# A helical minibinder against Thiamine S protein

The target is Thiamine S protein, or possibly one domain of it, with the sequence: MNVKLSGNLARFVNYKKELVLATAGLNTVHDALLKLVETYPALKDIVFDKAGRVKNGYLISLNGRRVDPNTHVEKIAESDCIDVFTAIAGG

The starting design is a minibinder of 91 residues: MRELVKKFLDELREIIEEDSPDPEKKLEKVEEKFPDLVEKLAREVGAGKAAEALKFVFEFVKHIFKEVSPEIQRRIRRLLRRFLRKIRRNQ

Predicted complex (target, then binder):
């Protein structure tokens, strides 16, 4: 599956346009984001709070549909794409 | 319709990933790039569904610019209304 990061997150993955994750053993969008931060440890404390939840400052899309990863119900498939958007800094 | 929404989200990502830190220039890029996609959306799905999809896309725009000045937020709202009027006129 593909994960696309934007805003200030892209710098932690060398500004790669798309990141590819294997979906084996992953069930939900939350699982995919956990796998992402295991692969890129610099993202862990940026994306997740100390309680293991995705911080509320991110807007998450699954295949063009807004999802809340913290519900742990949004299923993923190998062909899916997750988009992660964050606010930009004020001018 | 989900494919067109994904195209809007891809365009947004490209705009926010540009080197310019200036939120006004990023919003100008939205104003420049979105009209063609809005027109295509209205042709392909009709005014009612196009309006709903555009409102959905603008939740992402509002989120991305949420920490920017109240003037920028007002411009975003005016831009959405302008696109919604254009969709109605094309019916």

The site spans the target's strands and neighbouring loops. Helix 1 of the binder crosses target Lys4, Asp83 and Phe85, while helix 3 lies over target Tyr58, Leu59 and the loop from Gly64 to Arg66. The end of helix 3 and the binder loop after it meet target Ala87 and Ile88.

All structures and binding outcomes here are predicted computationally, not measured. Each round mutates the best design so far, called the baseline, and the variant is compared with it.

## Around target Phe85 and Ile88

Round 1 makes L12F in helix 1, where Leu12 only grazes target Phe85. The variant is expected to be a weaker binder and is set aside. It has no reliable modelled pose, so crowding by the larger ring is only a possibility.

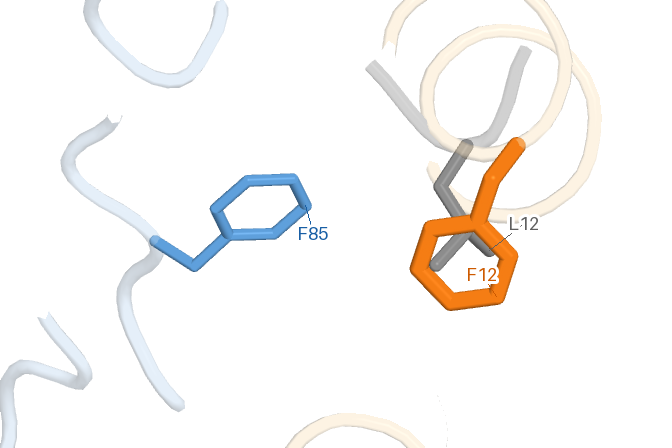
L12F beside target Phe85, with the old side chain in gray, the new one in orange and target residues in blue. In every panel, a dashed line is a polar contact in that particular model; only those that persist from model to model count as bonds in the text.

Round 2 combines E32K, H63F and I64V. Glu32 has no steady target contact. His63 hydrogen-bonds to the backbone of target Gly57 and rests on Tyr58 and Leu59, while Ile64 touches target Phe85 and Ile88. The calculation favors the combination, which becomes the baseline. Phe63 gives up the hydrogen bond but extends its packing to target Thr86. Val64 leaves Phe85 yet retains position 64's backbone hydrogen bond to Ile88, and Lys32 makes no lasting contact. Better nonpolar packing at 63 is a plausible cause, although this round cannot separate the mutations.

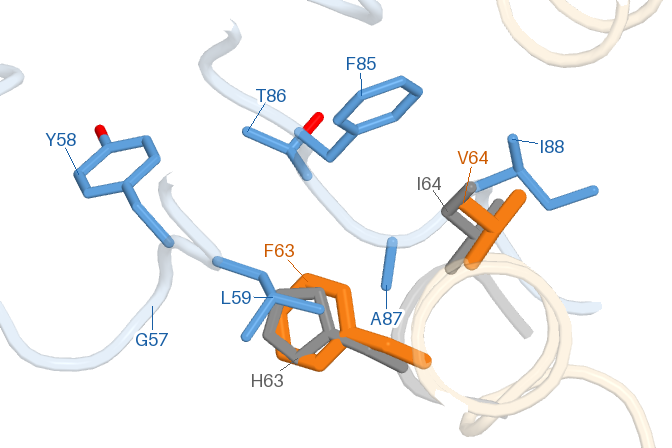
H63F and I64V near target Gly57 to Leu59 and Phe85 to Ile88.

Round 3 introduces R2S, L12E and E67F. In this baseline, Arg2 hydrogen-bonds to the backbone of target Asn63, Leu12 lies against target Phe85, and Glu67 against target Ala87. Together the mutations are predicted to impair binding severely and are dropped. No dependable pose emerges. A carboxylate beside Phe85 could be costly, but either accompanying change might also be responsible.

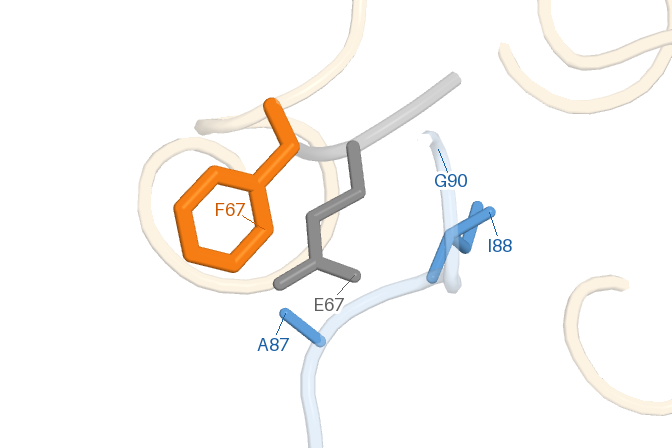
E67F near target Ala87, Ile88 and Gly90.

Round 4 pairs F60I with E71R. Phe60 contacts target Leu59, Ser61 and Phe85, whereas Glu71, in helix 4, has no steady partner on the target. The result is expected to be a stronger binder, and both mutations are kept. Ile60 holds Leu59 and Phe85 but releases Ser61, and binder Val64 now reaches Phe85 as binder Arg13 leaves it. The smaller side chain may let helix 3 settle better, though Arg71 could contribute through charge or helix stability without touching the target.

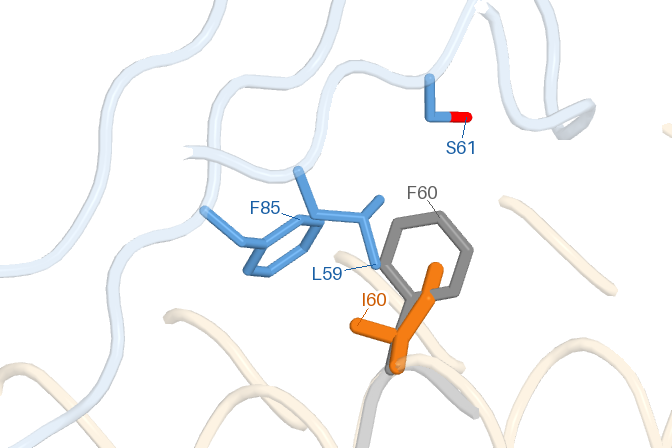
F60I with target Leu59, Ser61 and Phe85.

Round 5 tests K26M and K66I. Lys26, in helix 2, brushes target Ile88, and Lys66, in the loop, rests on target Ala87. This pair is disfavored by the calculation. Met26 does pack against Ile88, but Ile66 scarcely reaches Ala87, and binder Ile16, Val64 and Glu67 lose packing on target Phe85, Ile88 and Ala87, respectively. The added hydrophobic contact apparently fails to repay these losses, and the baseline stands.

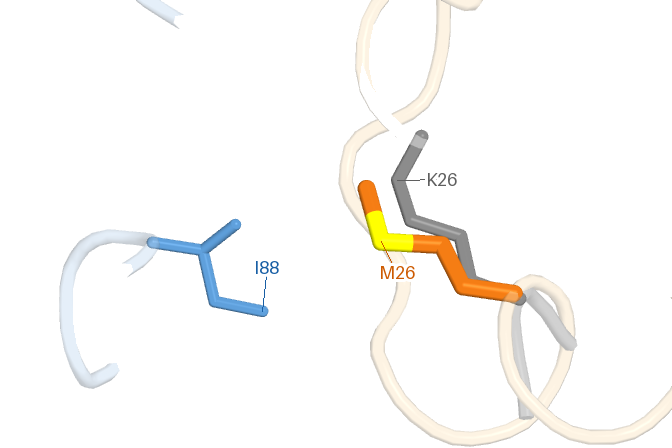
K26M next to target Ile88.

## Helix 1 and the polar side of the site

Round 6 makes K6Q, at a position that by now has no persistent target contact. The mutation is predicted to improve binding and joins the baseline. Gln6 hydrogen-bonds to target Asp83. A neutral amide probably suits this spot because it can engage the carboxylate without bringing another positive charge near target Lys4.

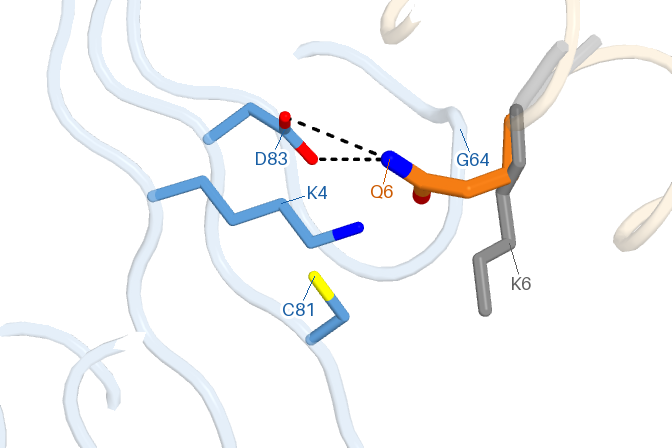
K6Q among target Lys4, Gly64, Cys81 and Asp83.

In round 7, R2I replaces an arginine that packs against target Asn63 and hydrogen-bonds both to it and to the backbone of target Ser79. A weaker binder is expected, so Arg2 stays. Isoleucine preserves the packing but cannot form side-chain hydrogen bonds, which likely accounts for the difference.

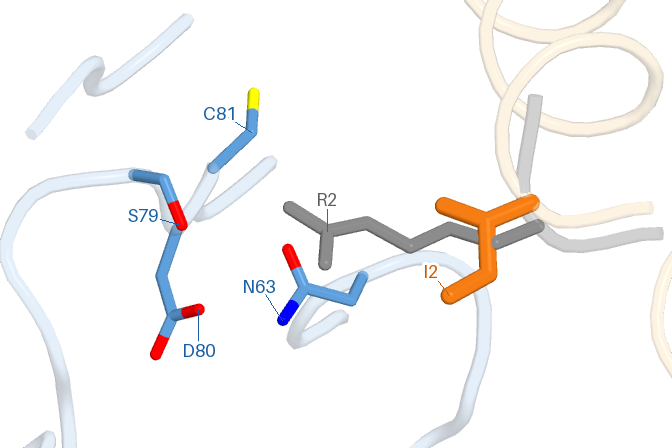
R2I near target Asn63 and Ser79 to Cys81.

Round 8 brings together R2Q, D10L and E67L. Arg2 links target Asn63 and Ser79, Asp10 forms a salt bridge with target Lys4 while lying near the like-charged Asp83, and Glu67 touches target Ala87. The calculation disfavors the set, and it is discarded. Gln2 still bonds to Asn63 but misses Ser79, Leu10 has no steady contact, and Leu67 rests on Ala87 as before. The missing polar interactions are the likeliest cost, in unknown shares.

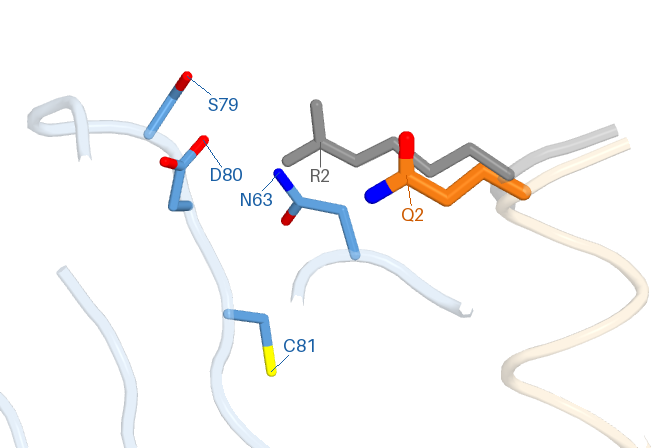
R2Q near target Asn63 and Ser79 to Cys81.

Round 9 alters helix 1 with V5I, L9K and R13L. Val5 sits on target Gly64, and Leu9 on target Asp83 and Phe85. Arg13 packs against target Lys4 and Ser6 and forms a salt bridge with Asp83. The variant is expected to be a much weaker binder and is not retained. Its pose is too uncertain to interpret, although leucine at 13 necessarily forfeits the salt bridge.

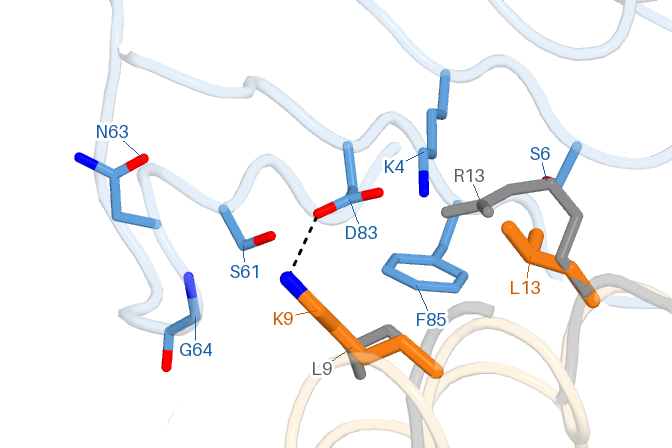
R13L and L9K facing target Lys4, Ser6, Asp83 and Phe85.

## The end of helix 3 and its neighbours

Round 10 applies R13Q, V64L and E67Q. Arg13 pairs with target Asp83, Val64 packs on target Phe85 and Ile88 and bonds to the latter backbone to backbone, and Glu67 meets target Ala87. Binding is predicted to be greatly impaired, leaving the baseline unchanged. The calculation finds no convincing placement for the binder. Loss of the arginine's charge or a poor fit of leucine at 64 could each contribute.

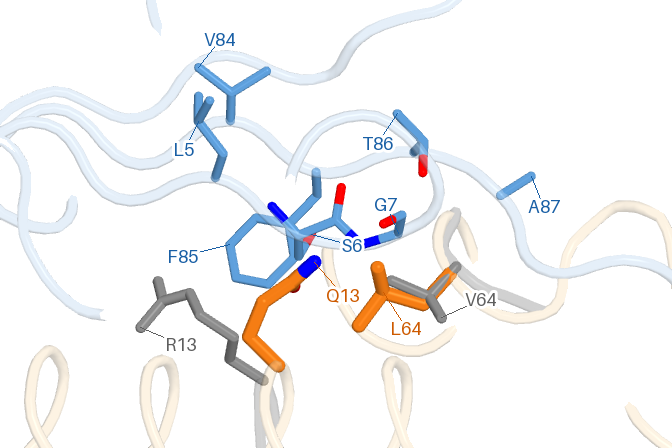
R13Q and V64L, laid onto the baseline pose, near target Leu5 to Gly7 and Val84 to Ala87.

Round 11 consists of P23M, F63M and K66I. Pro23 lightly touches target Ile88 and Ala89, Phe63 covers target Tyr58, Leu59 and Thr86, and Lys66 lies on target Ala87. The trio is strongly disfavored by the calculation and abandoned. Without a trustworthy pose, the cause remains open. K66I also featured in round 5, but has not been tested alone.

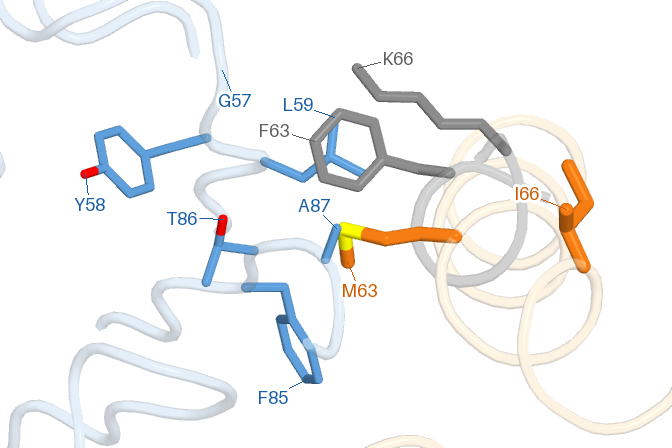
F63M and K66I near target Gly57 to Leu59 and Phe85 to Ala87.

Round 12 changes only position 63, with F63S replacing the ring that spans target Tyr58, Leu59 and Thr86. This is expected to give a far weaker binder, and Phe63 remains. No pose can be assigned with confidence. Serine is small and polar, so it presumably leaves uncovered a patch on which the interface depends.

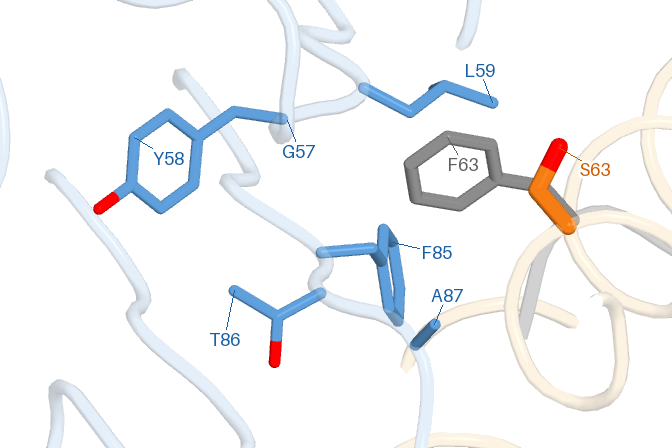
F63S, laid onto the baseline pose, near target Tyr58, Leu59 and Thr86.

Round 13 tries F63L against the same patch. It is predicted to impair binding, though less drastically than serine, and is not adopted. Leu63 keeps target Leu59 and picks up Phe85, but loses Tyr58 and Thr86. Farther away, binder Arg2 loses its hydrogen bonds. Hydrophobicity seems to preserve the pose, while spanning the patch appears to need a broad ring.

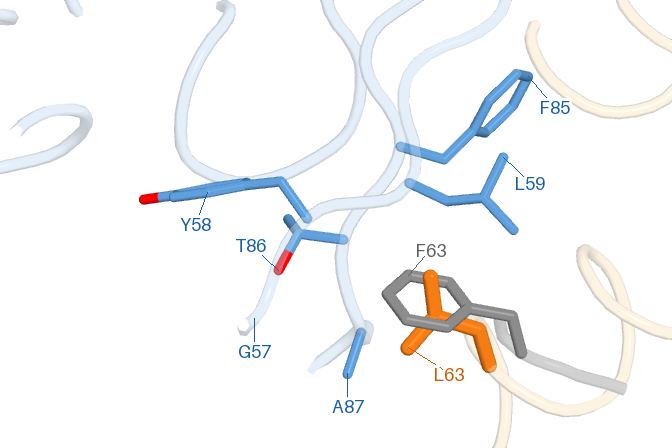
F63L with target Tyr58, Leu59, Phe85 and Thr86.

## Helix 1 along target Lys4, Asp83 and Phe85

Round 14 makes L9E, where leucine packs against target Asp83 and Phe85. Predicted binding is about the same, and the baseline keeps Leu9. Glu9 maintains that packing and hydrogen-bonds to target Ser61, but places its charge near Asp83. Binder Gln6 loses its bond to Asp83, and binder Leu12 and Ile16 leave Phe85. Gains and losses may roughly cancel.

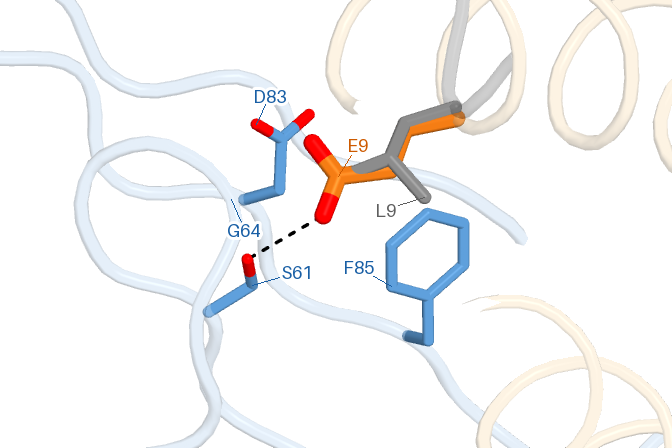
L9E among target Ser61, Gly64, Asp83 and Phe85.

Round 15 couples D10N with F65Y. Asp10 is the salt-bridge partner of target Lys4, and Phe65 lies against target Ile88. The calculation disfavors the pair, so neither is carried forward. Asn10 makes a neutral hydrogen bond to Lys4, and Tyr65 still packs on Ile88. Binder Glu17 gains a salt bridge with target Lys17, but binder Leu12 and Ile16 lose target Phe85. As in round 8, removing the charge at 10 is a plausible but unisolated cause.

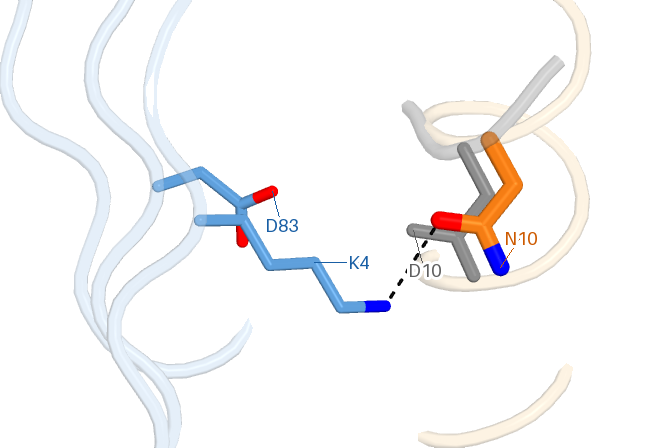
D10N beside target Lys4 and Asp83.

In round 16, R13Y replaces the arginine that rests on target Lys4 and Ser6 and pairs with Asp83. The tyrosine variant is expected to be a weaker binder and is passed over. Tyr13 packs against target Leu5 and Ser6 but offers no salt bridge, and binder Val64 loses target Phe85. Together with rounds 9 and 10, this suggests that the attraction to Asp83 outweighs any repulsion from Lys4.

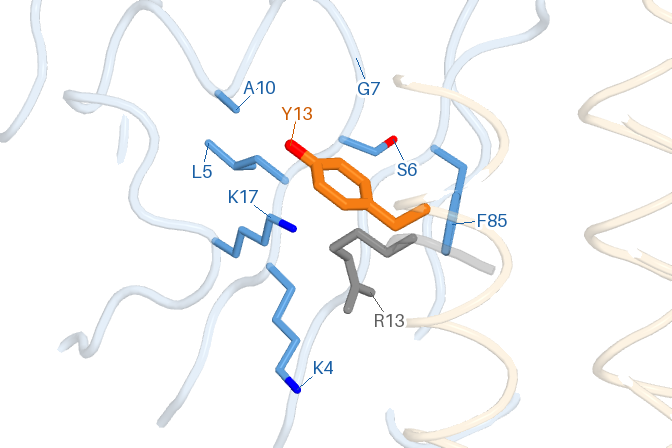
R13Y near target Lys4 to Gly7 and Phe85.

Round 17 makes E17M, where glutamate only skims target Leu5, Ser6 and Ala10. The calculation shows essentially no change in binding, and Glu17 is retained. Met17 packs on Ala10, but this peripheral contact seems to add little.

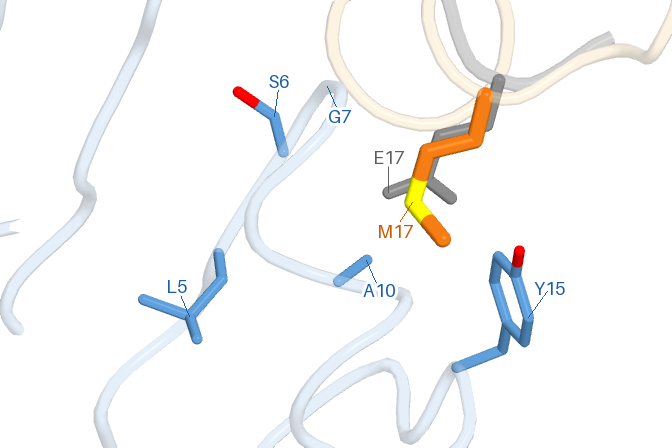
E17M near target Leu5 to Gly7, Ala10 and Tyr15.

## Helix 3 from target Arg65 to Tyr58

Round 18 introduces F56N. Phe56 lies across target Gly64, Arg65 and Arg66. The mutation is predicted to improve binding greatly and enters the baseline. Asn56 touches only Arg65. Meanwhile binder Gln6 gains packing on target Cys81, and binder Arg2 trades its hydrogen bond with target Asn63 for a new one with Ser79. These contacts do not fully explain so large a gain. Possibly the bulky ring fits this polar loop poorly, and its removal lets the helices seat better.

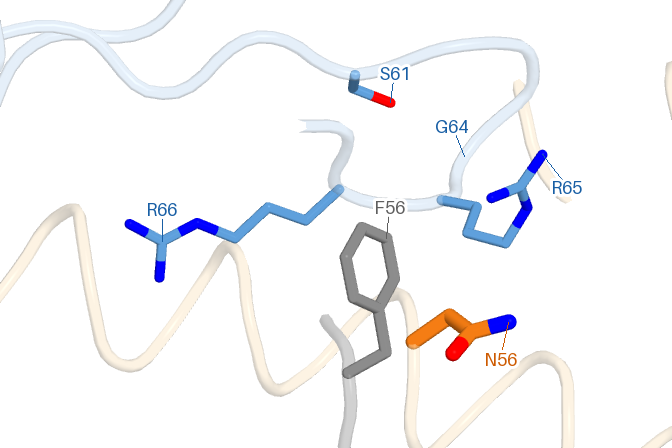
F56N beside target Ser61 and Gly64 to Arg66.

Round 19 restores the starting histidine with F63H, replacing the phenylalanine on target Tyr58, Leu59 and Thr86. The reversion is disfavored by the calculation, and Phe63 is kept. His63 hydrogen-bonds to the backbone of target Gly57 and Leu59 but packs only on Leu59. Broad nonpolar coverage appears to be worth more here than hydrogen bonds, supporting a role for H63F in round 2.

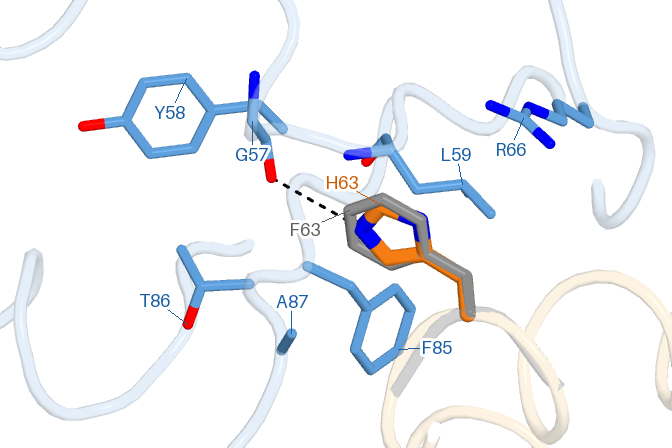
F63H with target Gly57 to Leu59 and Thr86.

## What the target wants from a binder

The best design is that of round 18, carrying K6Q, E32K, F56N, F60I, H63F, I64V and E71R. It has a confidently modelled interface and is expected to be a much stronger binder than the starting design. Its sequence is: MRELVQKFLDELREIIEEDSPDPEKKLEKVEKKFPDLVEKLAREVGAGKAAEALKNVFEIVKFVFKEVSPRIQRRIRRLLRRFLRKIRRNQ

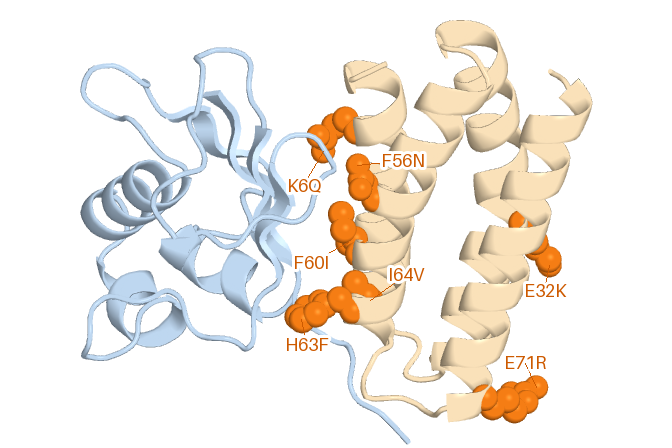
The final complex, with the target in pale blue, the binder in pale orange and side chains that differ from the start as orange spheres.

The predictions favor a nonpolar centre over target Leu59, Phe85 and Ile88, supplied by binder Leu12, Ile16, Ile60, Phe63, Val64 and Phe65. Position 63 shows the best-tested preference, for a nonpolar aromatic ring reaching target Tyr58 and Thr86. Ile60 and Val64 suggest that compact branched side chains suit its surroundings, although each arrived with other mutations.

On the polar side, the predictions favor binder Arg13 and Gln6 facing target Asp83, and a long hydrogen-bond donor, Arg2, reaching target Ser79. With less certainty, they favor an acid at binder position 10 opposite target Lys4. Beside target Arg65, a small polar asparagine at 56 is much preferred to phenylalanine. Binder positions 9 and 17 tolerate the alternatives tested singly.

The calculations argue against bulky rings at binder positions 12 and 56, smaller or more polar residues at 63, and hydrophobic replacements for the arginines at 2 and 13.